# Minibinder edits against a Lysobacter DUF2188 domain-containing protein

The target was a DUF2188 domain-containing protein from Lysobacter.

Target sequence: MLWYYVAPFVDDKWNILFEDQPRPYVYDSQEEALKAAHEAARSYTKKHKAPSGVRTREGDRWRDDGTYGED

Starting binder sequence: GLTLPASATAKKDDDPNEVTVTIPGYPEETYEVPASKRRVTLFNRKDTDDPDEYDAVIFKLVIDDDGNATATLLKAVRERYPR

Computed backbone of the complex, before any changes:
Amino acid sequence: MLWYYVAPFVDDKWNILFEDQPRPYVYDSQEEALKAAHEAARSYTKKHKAPSGVRTREGDRWRDDGTYGED
Amino acid sequence: GLTLPASATAKKDDDPNEVTVTIPGYPEETYEVPASKRRVTLFNRKDTDDPDEYDAVIFKLVIDDDGNATATLLKAVRERYPR
Repeated sequence: MLWYYVAPFVDDKWNILFEDQPRPYVYDSQEEALKAAHEAARSYTKKHKAPSGVRTREGDRWRDDGTYGED
Repeated sequence: GLTLPASATAKKDDDPNEVTVTIPGYPEETYEVPASKRRVTLFNRKDTDDPDEYDAVIFKLVIDDDGNATATLLKAVRERYPR
């Protein structure tokens, strides 16, 4: 199962990591980054017929924010 | 702080959803920009001597009504990969 990670970036911005690589988009907020990560995960599952998920940084931990294609 | 490069060049590719951006000192990169977006904030990156860090340059990409792309450099920073 592959995960999109929503993480803090510079200047209170946010980005997304996939397969240990930062994607080049910069988001103004966690909410905007999460929206984009969910769109990407849903698209990945549709294209590849494989499960995916979204995690977000929250303090010192990752929180699971949703999955696609697990059923 | 890192020194911000003086300029950047952006050009629209044959694919209408792709823009190639050239920034001095960074690898040339092609970005997917949805046709519905006219302004996006992006970054390019390069490796450093430390495998846990990278140099990043943050820029704004604007695509006008004719499809011309302009990149404006915002900031250069040294970042670390989250673990």

All structures and all effects of sequence changes described here were inferred from computed predictions, not measured.

## Trial 1: I58→S

Binder I58, on strand 5, rested against target F9. Changing it to serine was computed to be highly unfavorable, and the starting design remained the parent. The variant could not be placed reliably on the target. A small polar side chain probably left the aromatic ring without a hydrophobic partner, though it may also have weakened the binder's own sheet.

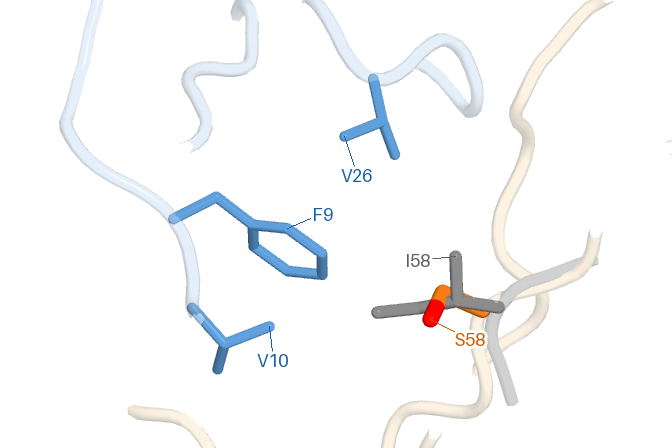
I58→S is shown near target F9, V10 and V26, with the old side chain in gray, the new one in orange and target residues in blue. Only one of the repeated predictions is pictured each time, with dashes for its possible hydrogen bonds; the discussion ignores those that don't recur across predictions.

## Trial 2: V77→T/P82→L

Binder V77, on strand 6, touched target V10, while P82, in the C-terminal loop, lay against target L17. Predicted binding improved, and both edits were carried forward in the new parent. T77 stayed on target V10, binder K75 gained contact there, and L82 reached target W62 as well as L17. Leucine's reach or its freer backbone may have helped, but the two edits were not separated.

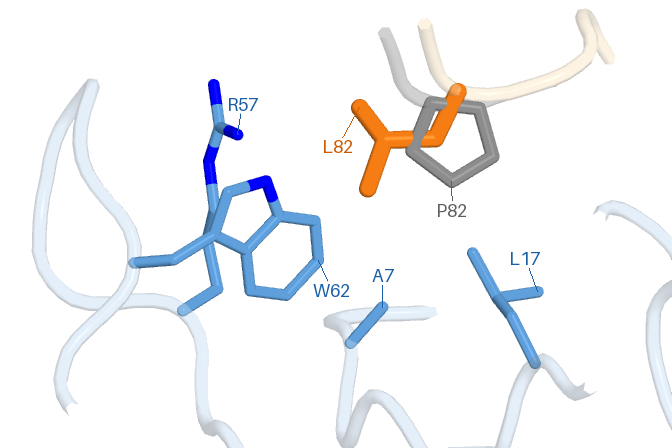
P82→L is shown with target A7, L17, R57 and W62.

## Trial 3: L42→V/Y54→K

Binder L42, on strand 4, leaned on target Y25, and Y54, on strand 5, only grazed target F9. The pair ranked far worse than the parent and was dropped. V42 touched target P24 and Y25, but K54 found no lasting partner, and binder I58, K75 and T77 all lost target V10. These wider losses suggest that the sheet sat differently on the target, which either edit could have caused.

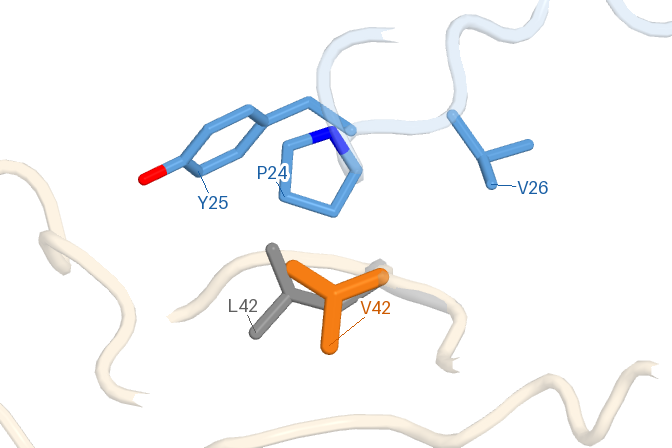
L42→V appears beside target P24, Y25 and V26.

## Trial 4: L82→A

Binder L82, which contacted target L17 and W62, was shortened to alanine. The edit was predicted to be neutral, so the parent was kept. A82 merely brushed target L17 and no longer reached W62, implying that leucine's hydrophobic contacts there contributed little.

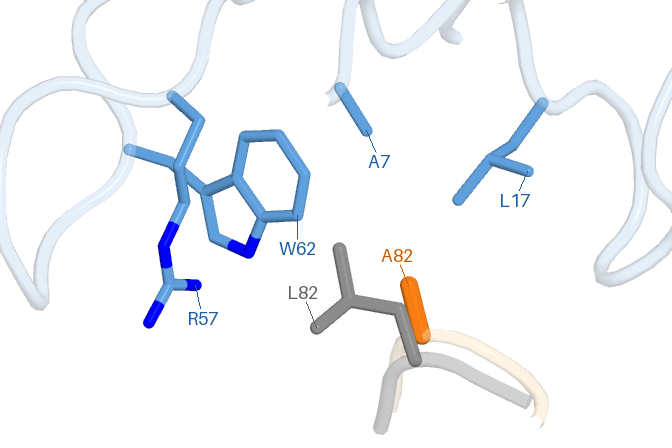
L82→A is drawn among target A7, L17, R57 and W62.

## Trial 5: E32→W/F43→Y

Binder E32, on strand 3, made a backbone hydrogen bond to target Y25. Binder F43, on strand 4, sat among target F9, P22, R23, P24 and V26 and paired its backbone with that of P24. The variant was predicted to bind much more weakly and was not kept.

Both positions retained their contacts, and Y43 added a hydrogen bond to the target R23 backbone, but binder K75 and T77 lost target V10. Accommodating either the hydroxyl or the bulky tryptophan may have shifted the binder.

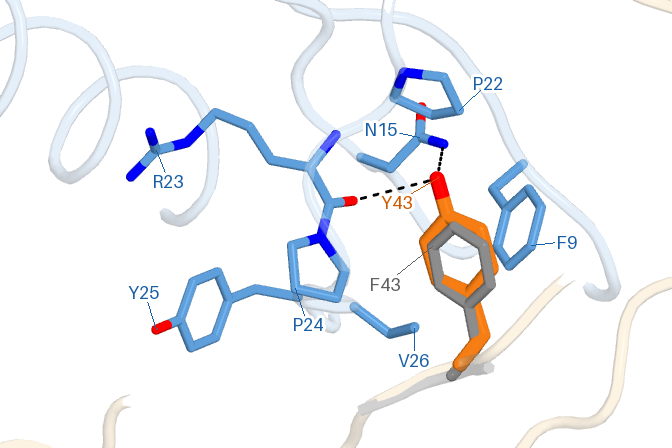
F43→Y is shown with target F9, N15 and P22 through V26.

## Trial 6: Y54→W/I58→L

Both edits lay on binder strand 5, where Y54 lightly touched target F9 and I58 met target F9 and V10. Predicted binding was greatly reduced, and the parent stood. W54 contacted target F9 and P22, L58 kept isoleucine's partners, and binder E79 gained contact with target F9. These contacts did not explain the loss, though a larger ring or a differently branched side chain may have fitted poorly.

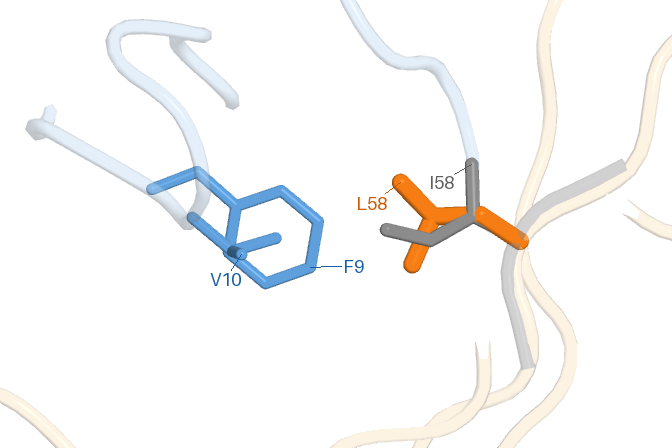
I58→L appears next to target F9 and V10.

## Trial 7: Y31→L/L42→F

Binder Y31, on strand 3, lay against target P24, and binder L42 against target Y25. The combination ranked worse and was discarded. L31 still met target P24, F42 touched both P24 and Y25, and binder V40 gained target Y25. Aromatic rings often stack well on proline, so removing the tyrosine may have been costly, but crowding by F42 was also plausible.

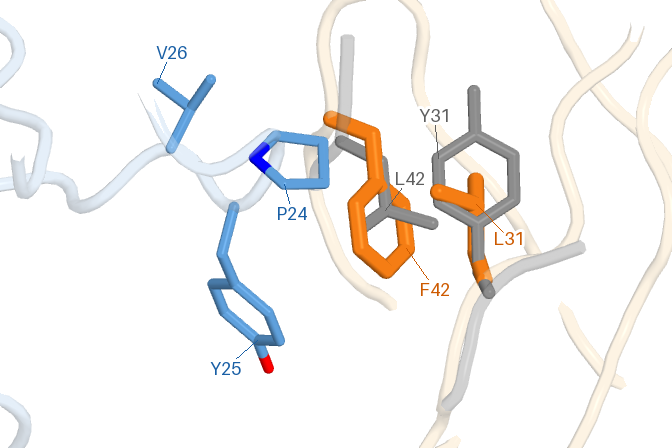
Y31→L and L42→F are drawn with target P24, Y25 and V26.

## Trial 8: F43→S/K75→A

Binder F43 nestled among target F9, P22 to P24 and V26. Binder K75, on strand 6, touched target V10 and D11 and formed a salt bridge with the latter. Shortening both was predicted to be deleterious, leaving the parent in place.

S43 hydrogen-bonded to the target P24 backbone but lost the ring's packing, and A75 had no stable contact. Binder V40 picked up target Y25. The lost packing, the lost charge pair or both could account for the decline.

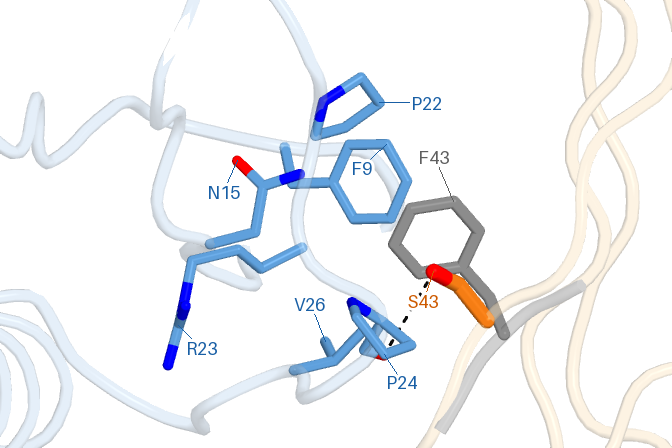
F43→S is shown among target F9, N15, P22, R23, P24 and V26.

## Trial 9: L82→D

Aspartate replaced binder L82, which lay on target L17 and W62. Predicted binding was essentially unchanged, and leucine stayed. D82 kept target L17 and formed a salt bridge with target R57, while binder K75 lost target V10. The charge pair may have offset the lost packing, or, as alanine had suggested, this side chain simply mattered little.

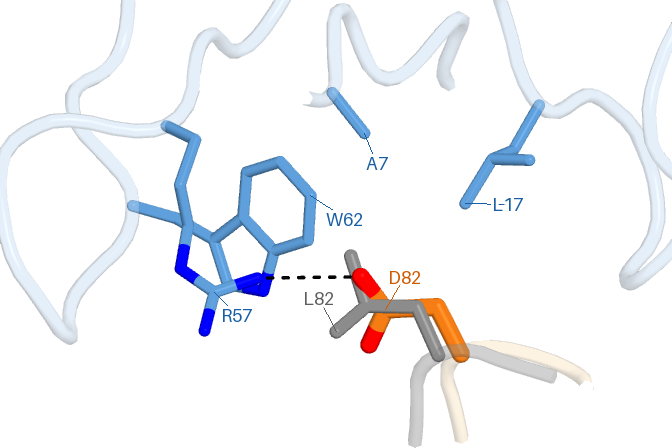
L82→D appears with target A7, L17, R57 and W62.

## Trial 10: L2→I/L82→P

Binder L2, in the N-terminal loop, had no persistent target contact, whereas binder L82 touched target L17 and W62. Isoleucine at 2 with the original proline at 82 was computed to be unfavorable, and neither was adopted.

I2 stayed off the target, and P82 met both of leucine's partners. Binder E79 gained target F9, and binder K75 lost target V10. Since alanine and aspartate had been tolerated at 82, proline's constrained backbone was a plausible cause, although an effect of I2 could not be excluded.

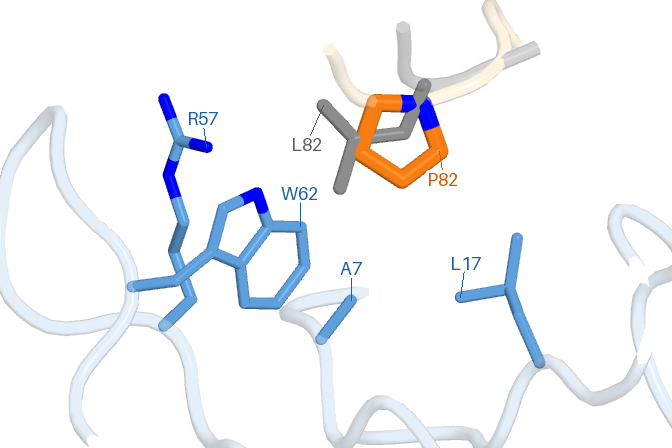
L82→P is drawn beside target A7, L17, R57 and W62.

## Trial 11: F43→Y/I58→D

Binder F43 and I58 both touched target F9, with the former also on target P22 to P24 and V26 and the latter on target V10. This variant ranked far worse and was dropped. No dependable bound arrangement emerged. Burying aspartate against a hydrophobic patch would be costly, in line with the serine result at 58, but Y43 had also appeared in an unfavorable pair and may have contributed.

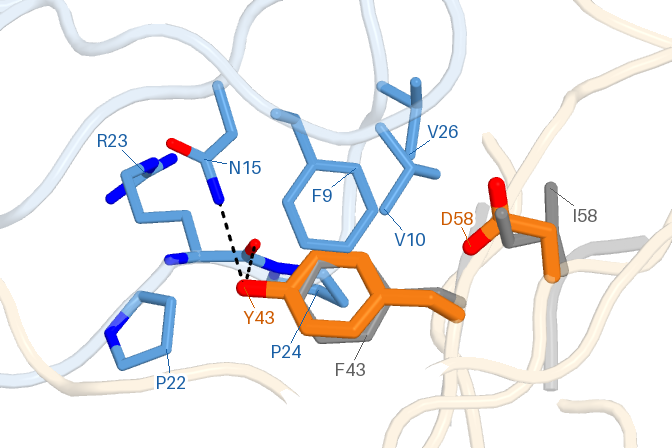
F43→Y and I58→D are shown with target F9, V10, N15, P22 to P24 and V26.

## Trial 12: E32→T/R45→I

Binder E32 made its backbone hydrogen bond to target Y25, while binder R45, on strand 4, hydrogen-bonded to target Q21 and lay along P22. The edits were predicted to be strongly deleterious, and the parent was retained.

T32 preserved the backbone bond. I45 lost target Q21 and scarcely reached P22, binder Y81 also left that proline, and binder K75 lost target V10. Poorer coverage of the proline was a possible cause, though neither edit was tried alone.

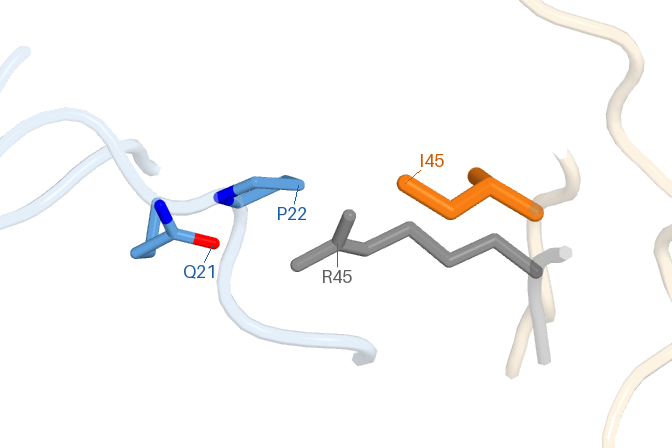
R45→I appears beside target Q21 and P22.

## Trial 13: F43→M

Methionine replaced binder F43 amid target F9, P22, R23, P24 and V26. The design was predicted to bind more tightly and became the parent.

M43 kept the backbone bond with target P24 and all of the ring's partners except R23. Binder V40, Y54 and E79 gained contact with target Y25, P22 and F9, respectively, while binder I58 lost target V10. A flexible but still hydrophobic side chain probably filled the site while letting its neighbors settle closer.

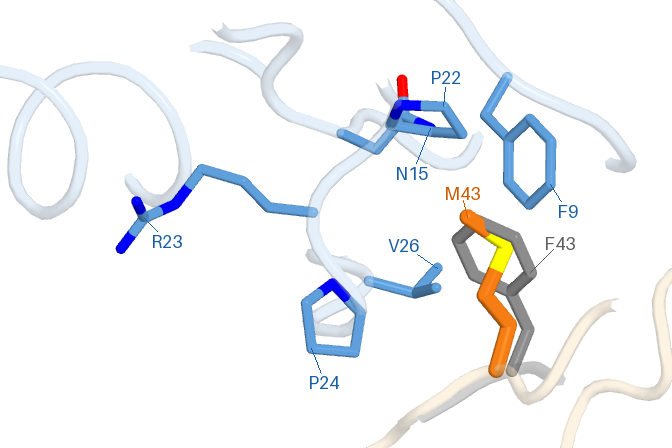
F43→M is drawn among target F9, N15, P22, R23, P24 and V26.

## Trial 14: R45→Q

Binder R45 hydrogen-bonded to target Q21 and rested on P22. Glutamine ranked about level with the parent and was not carried forward. Q45 lost the hydrogen bond but stayed against the proline. This suggested that the bond and the positive charge were dispensable, and that packing on target P22, which isoleucine had largely lost, might matter more.

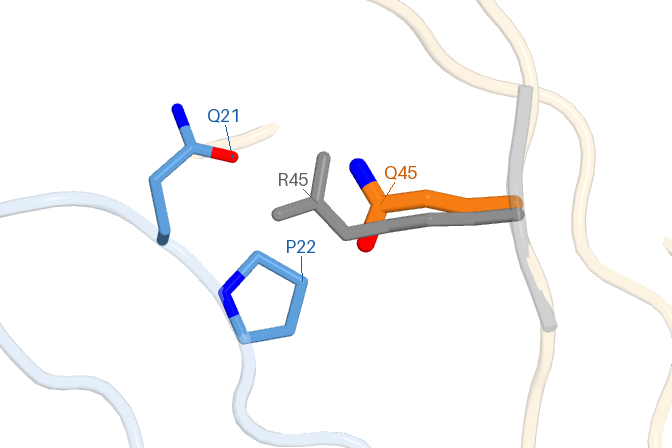
R45→Q is shown with target Q21 and P22.

## Trial 15: M43→E

Binder M43, surrounded by target F9, P22, P24 and V26, was changed to glutamate. Predicted binding was sharply reduced, so methionine remained. E43 kept the backbone pairing and added a hydrogen bond to target N15, but lost P22. Binder R45, Y54 and E79 also lost target Q21, P22 and F9, respectively. The new bond probably could not repay the cost of stripping water from a carboxylate in this largely nonpolar site.

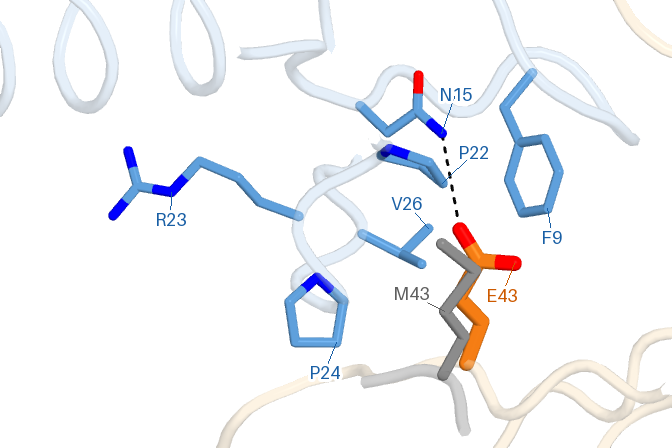
M43→E appears with target F9, N15, P22, R23, P24 and V26.

## Trial 16: L2→P/E79→Q

Binder L2 had no regular partner on the target, and binder E79, on strand 6, touched target F9. Together the edits were predicted to be beneficial, and both passed into the new parent. P2 remained off the target and Q79 still touched target F9, so the contacts did not explain the gain. Removing a charge beside the aromatic ring or stiffening the N-terminal loop might have helped.

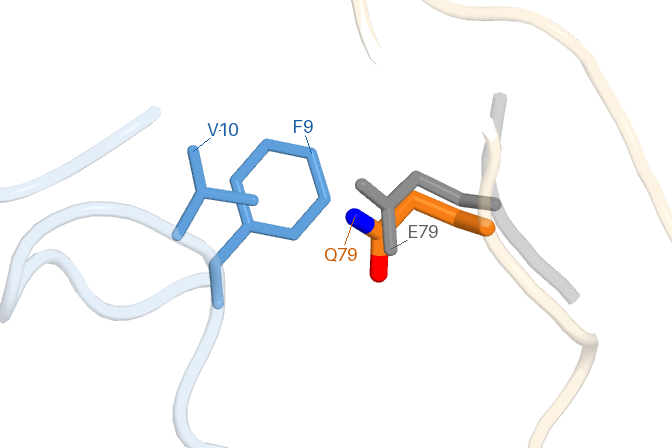
E79→Q is drawn next to target F9 and V10.

## Trial 17: E32→A/L82→E

Binder E32 had a backbone hydrogen bond to target Y25, and binder L82 contacted target L17 and W62. The pair was computed to be about neutral and was not adopted. A32 kept the bond, as expected for a main-chain interaction. E82 touched target L17 and formed a salt bridge with R57, much as aspartate had. Neither parent side chain seemed essential, although opposing effects could have canceled.

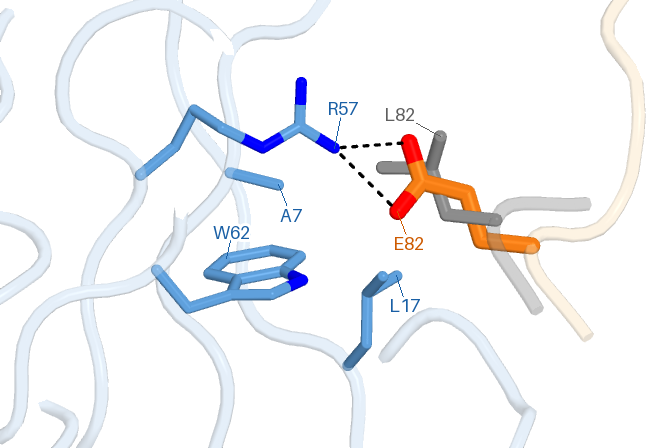
L82→E is shown near target A7, L17, R57 and W62.

## Trial 18: Y54→L

In this parent, binder Y54 rested against target P22. With leucine in its place, the design was predicted to bind far more weakly, and tyrosine was kept. L54 made only glancing contact with the proline, probably because it lacked the ring's reach and flat face. Lysine and tryptophan had also appeared here in strongly unfavorable pairs, consistent with a need for tyrosine's particular size and shape.

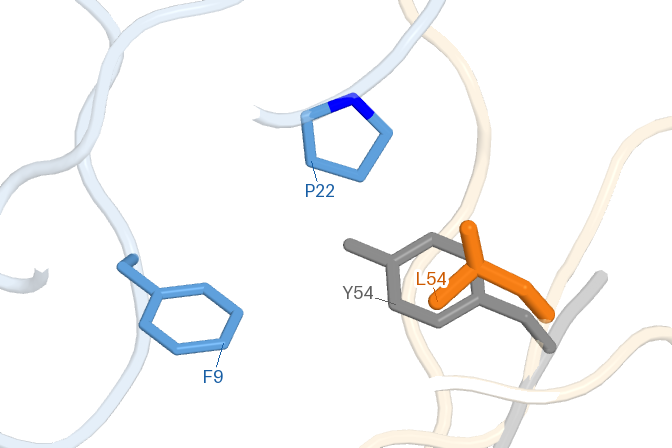
Y54→L appears beside target F9 and P22.

## Final design: L2→P/F43→M/V77→T/E79→Q/P82→L

The best design overall came from trial 16 and also carried the edits of trials 2 and 13. It ranked far better than the start, and its interface was predicted with confidence.

Final binder sequence: GPTLPASATAKKDDDPNEVTVTIPGYPEETYEVPASKRRVTLMNRKDTDDPDEYDAVIFKLVIDDDGNATATLLKATRQRYLR

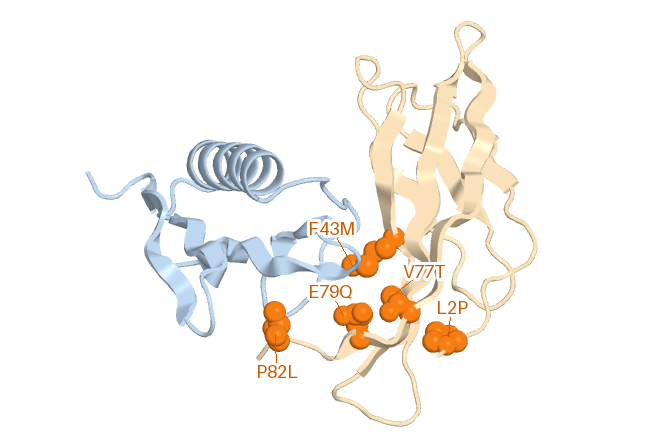
The whole final complex is shown with the target in pale blue, the binder in pale orange and the side chains that differ from the start as orange spheres.

## What the predictions favored against this target

The predictions favored a binder strand paired with the target backbone, with binder T41 bonded to target V26 and binder M43 to target P24. Around it, side chains covered the nonpolar surface formed by target F9, V10, P22 and P24 to V26.

Single edits gave the clearest guidance at three binder positions. Position 43 favored a hydrophobic side chain, with flexible methionine ahead of phenylalanine and glutamate far behind. Position 54 strongly favored tyrosine over leucine against target P22, and position 58 strongly favored isoleucine over serine against target F9.

Binder position 45 accepted arginine or glutamine, both able to lie along target P22. Position 82 tolerated leucine, alanine or an acidic residue, with proline possibly less suitable. Position 32 bonded through its backbone and appeared to accept alanine. Support for binder P2, Y31, L42, K75, T77 and Q79 came only from paired edits and was less certain.

The changes to avoid, by these predictions, were charged or small polar residues at binder positions 43 and 58, replacement of Y54, and possibly tyrosine at 43. Added hydrogen bonds, salt bridges and bulk did not reliably improve predicted binding, which appeared to depend more on a close fit around target F9 and P22.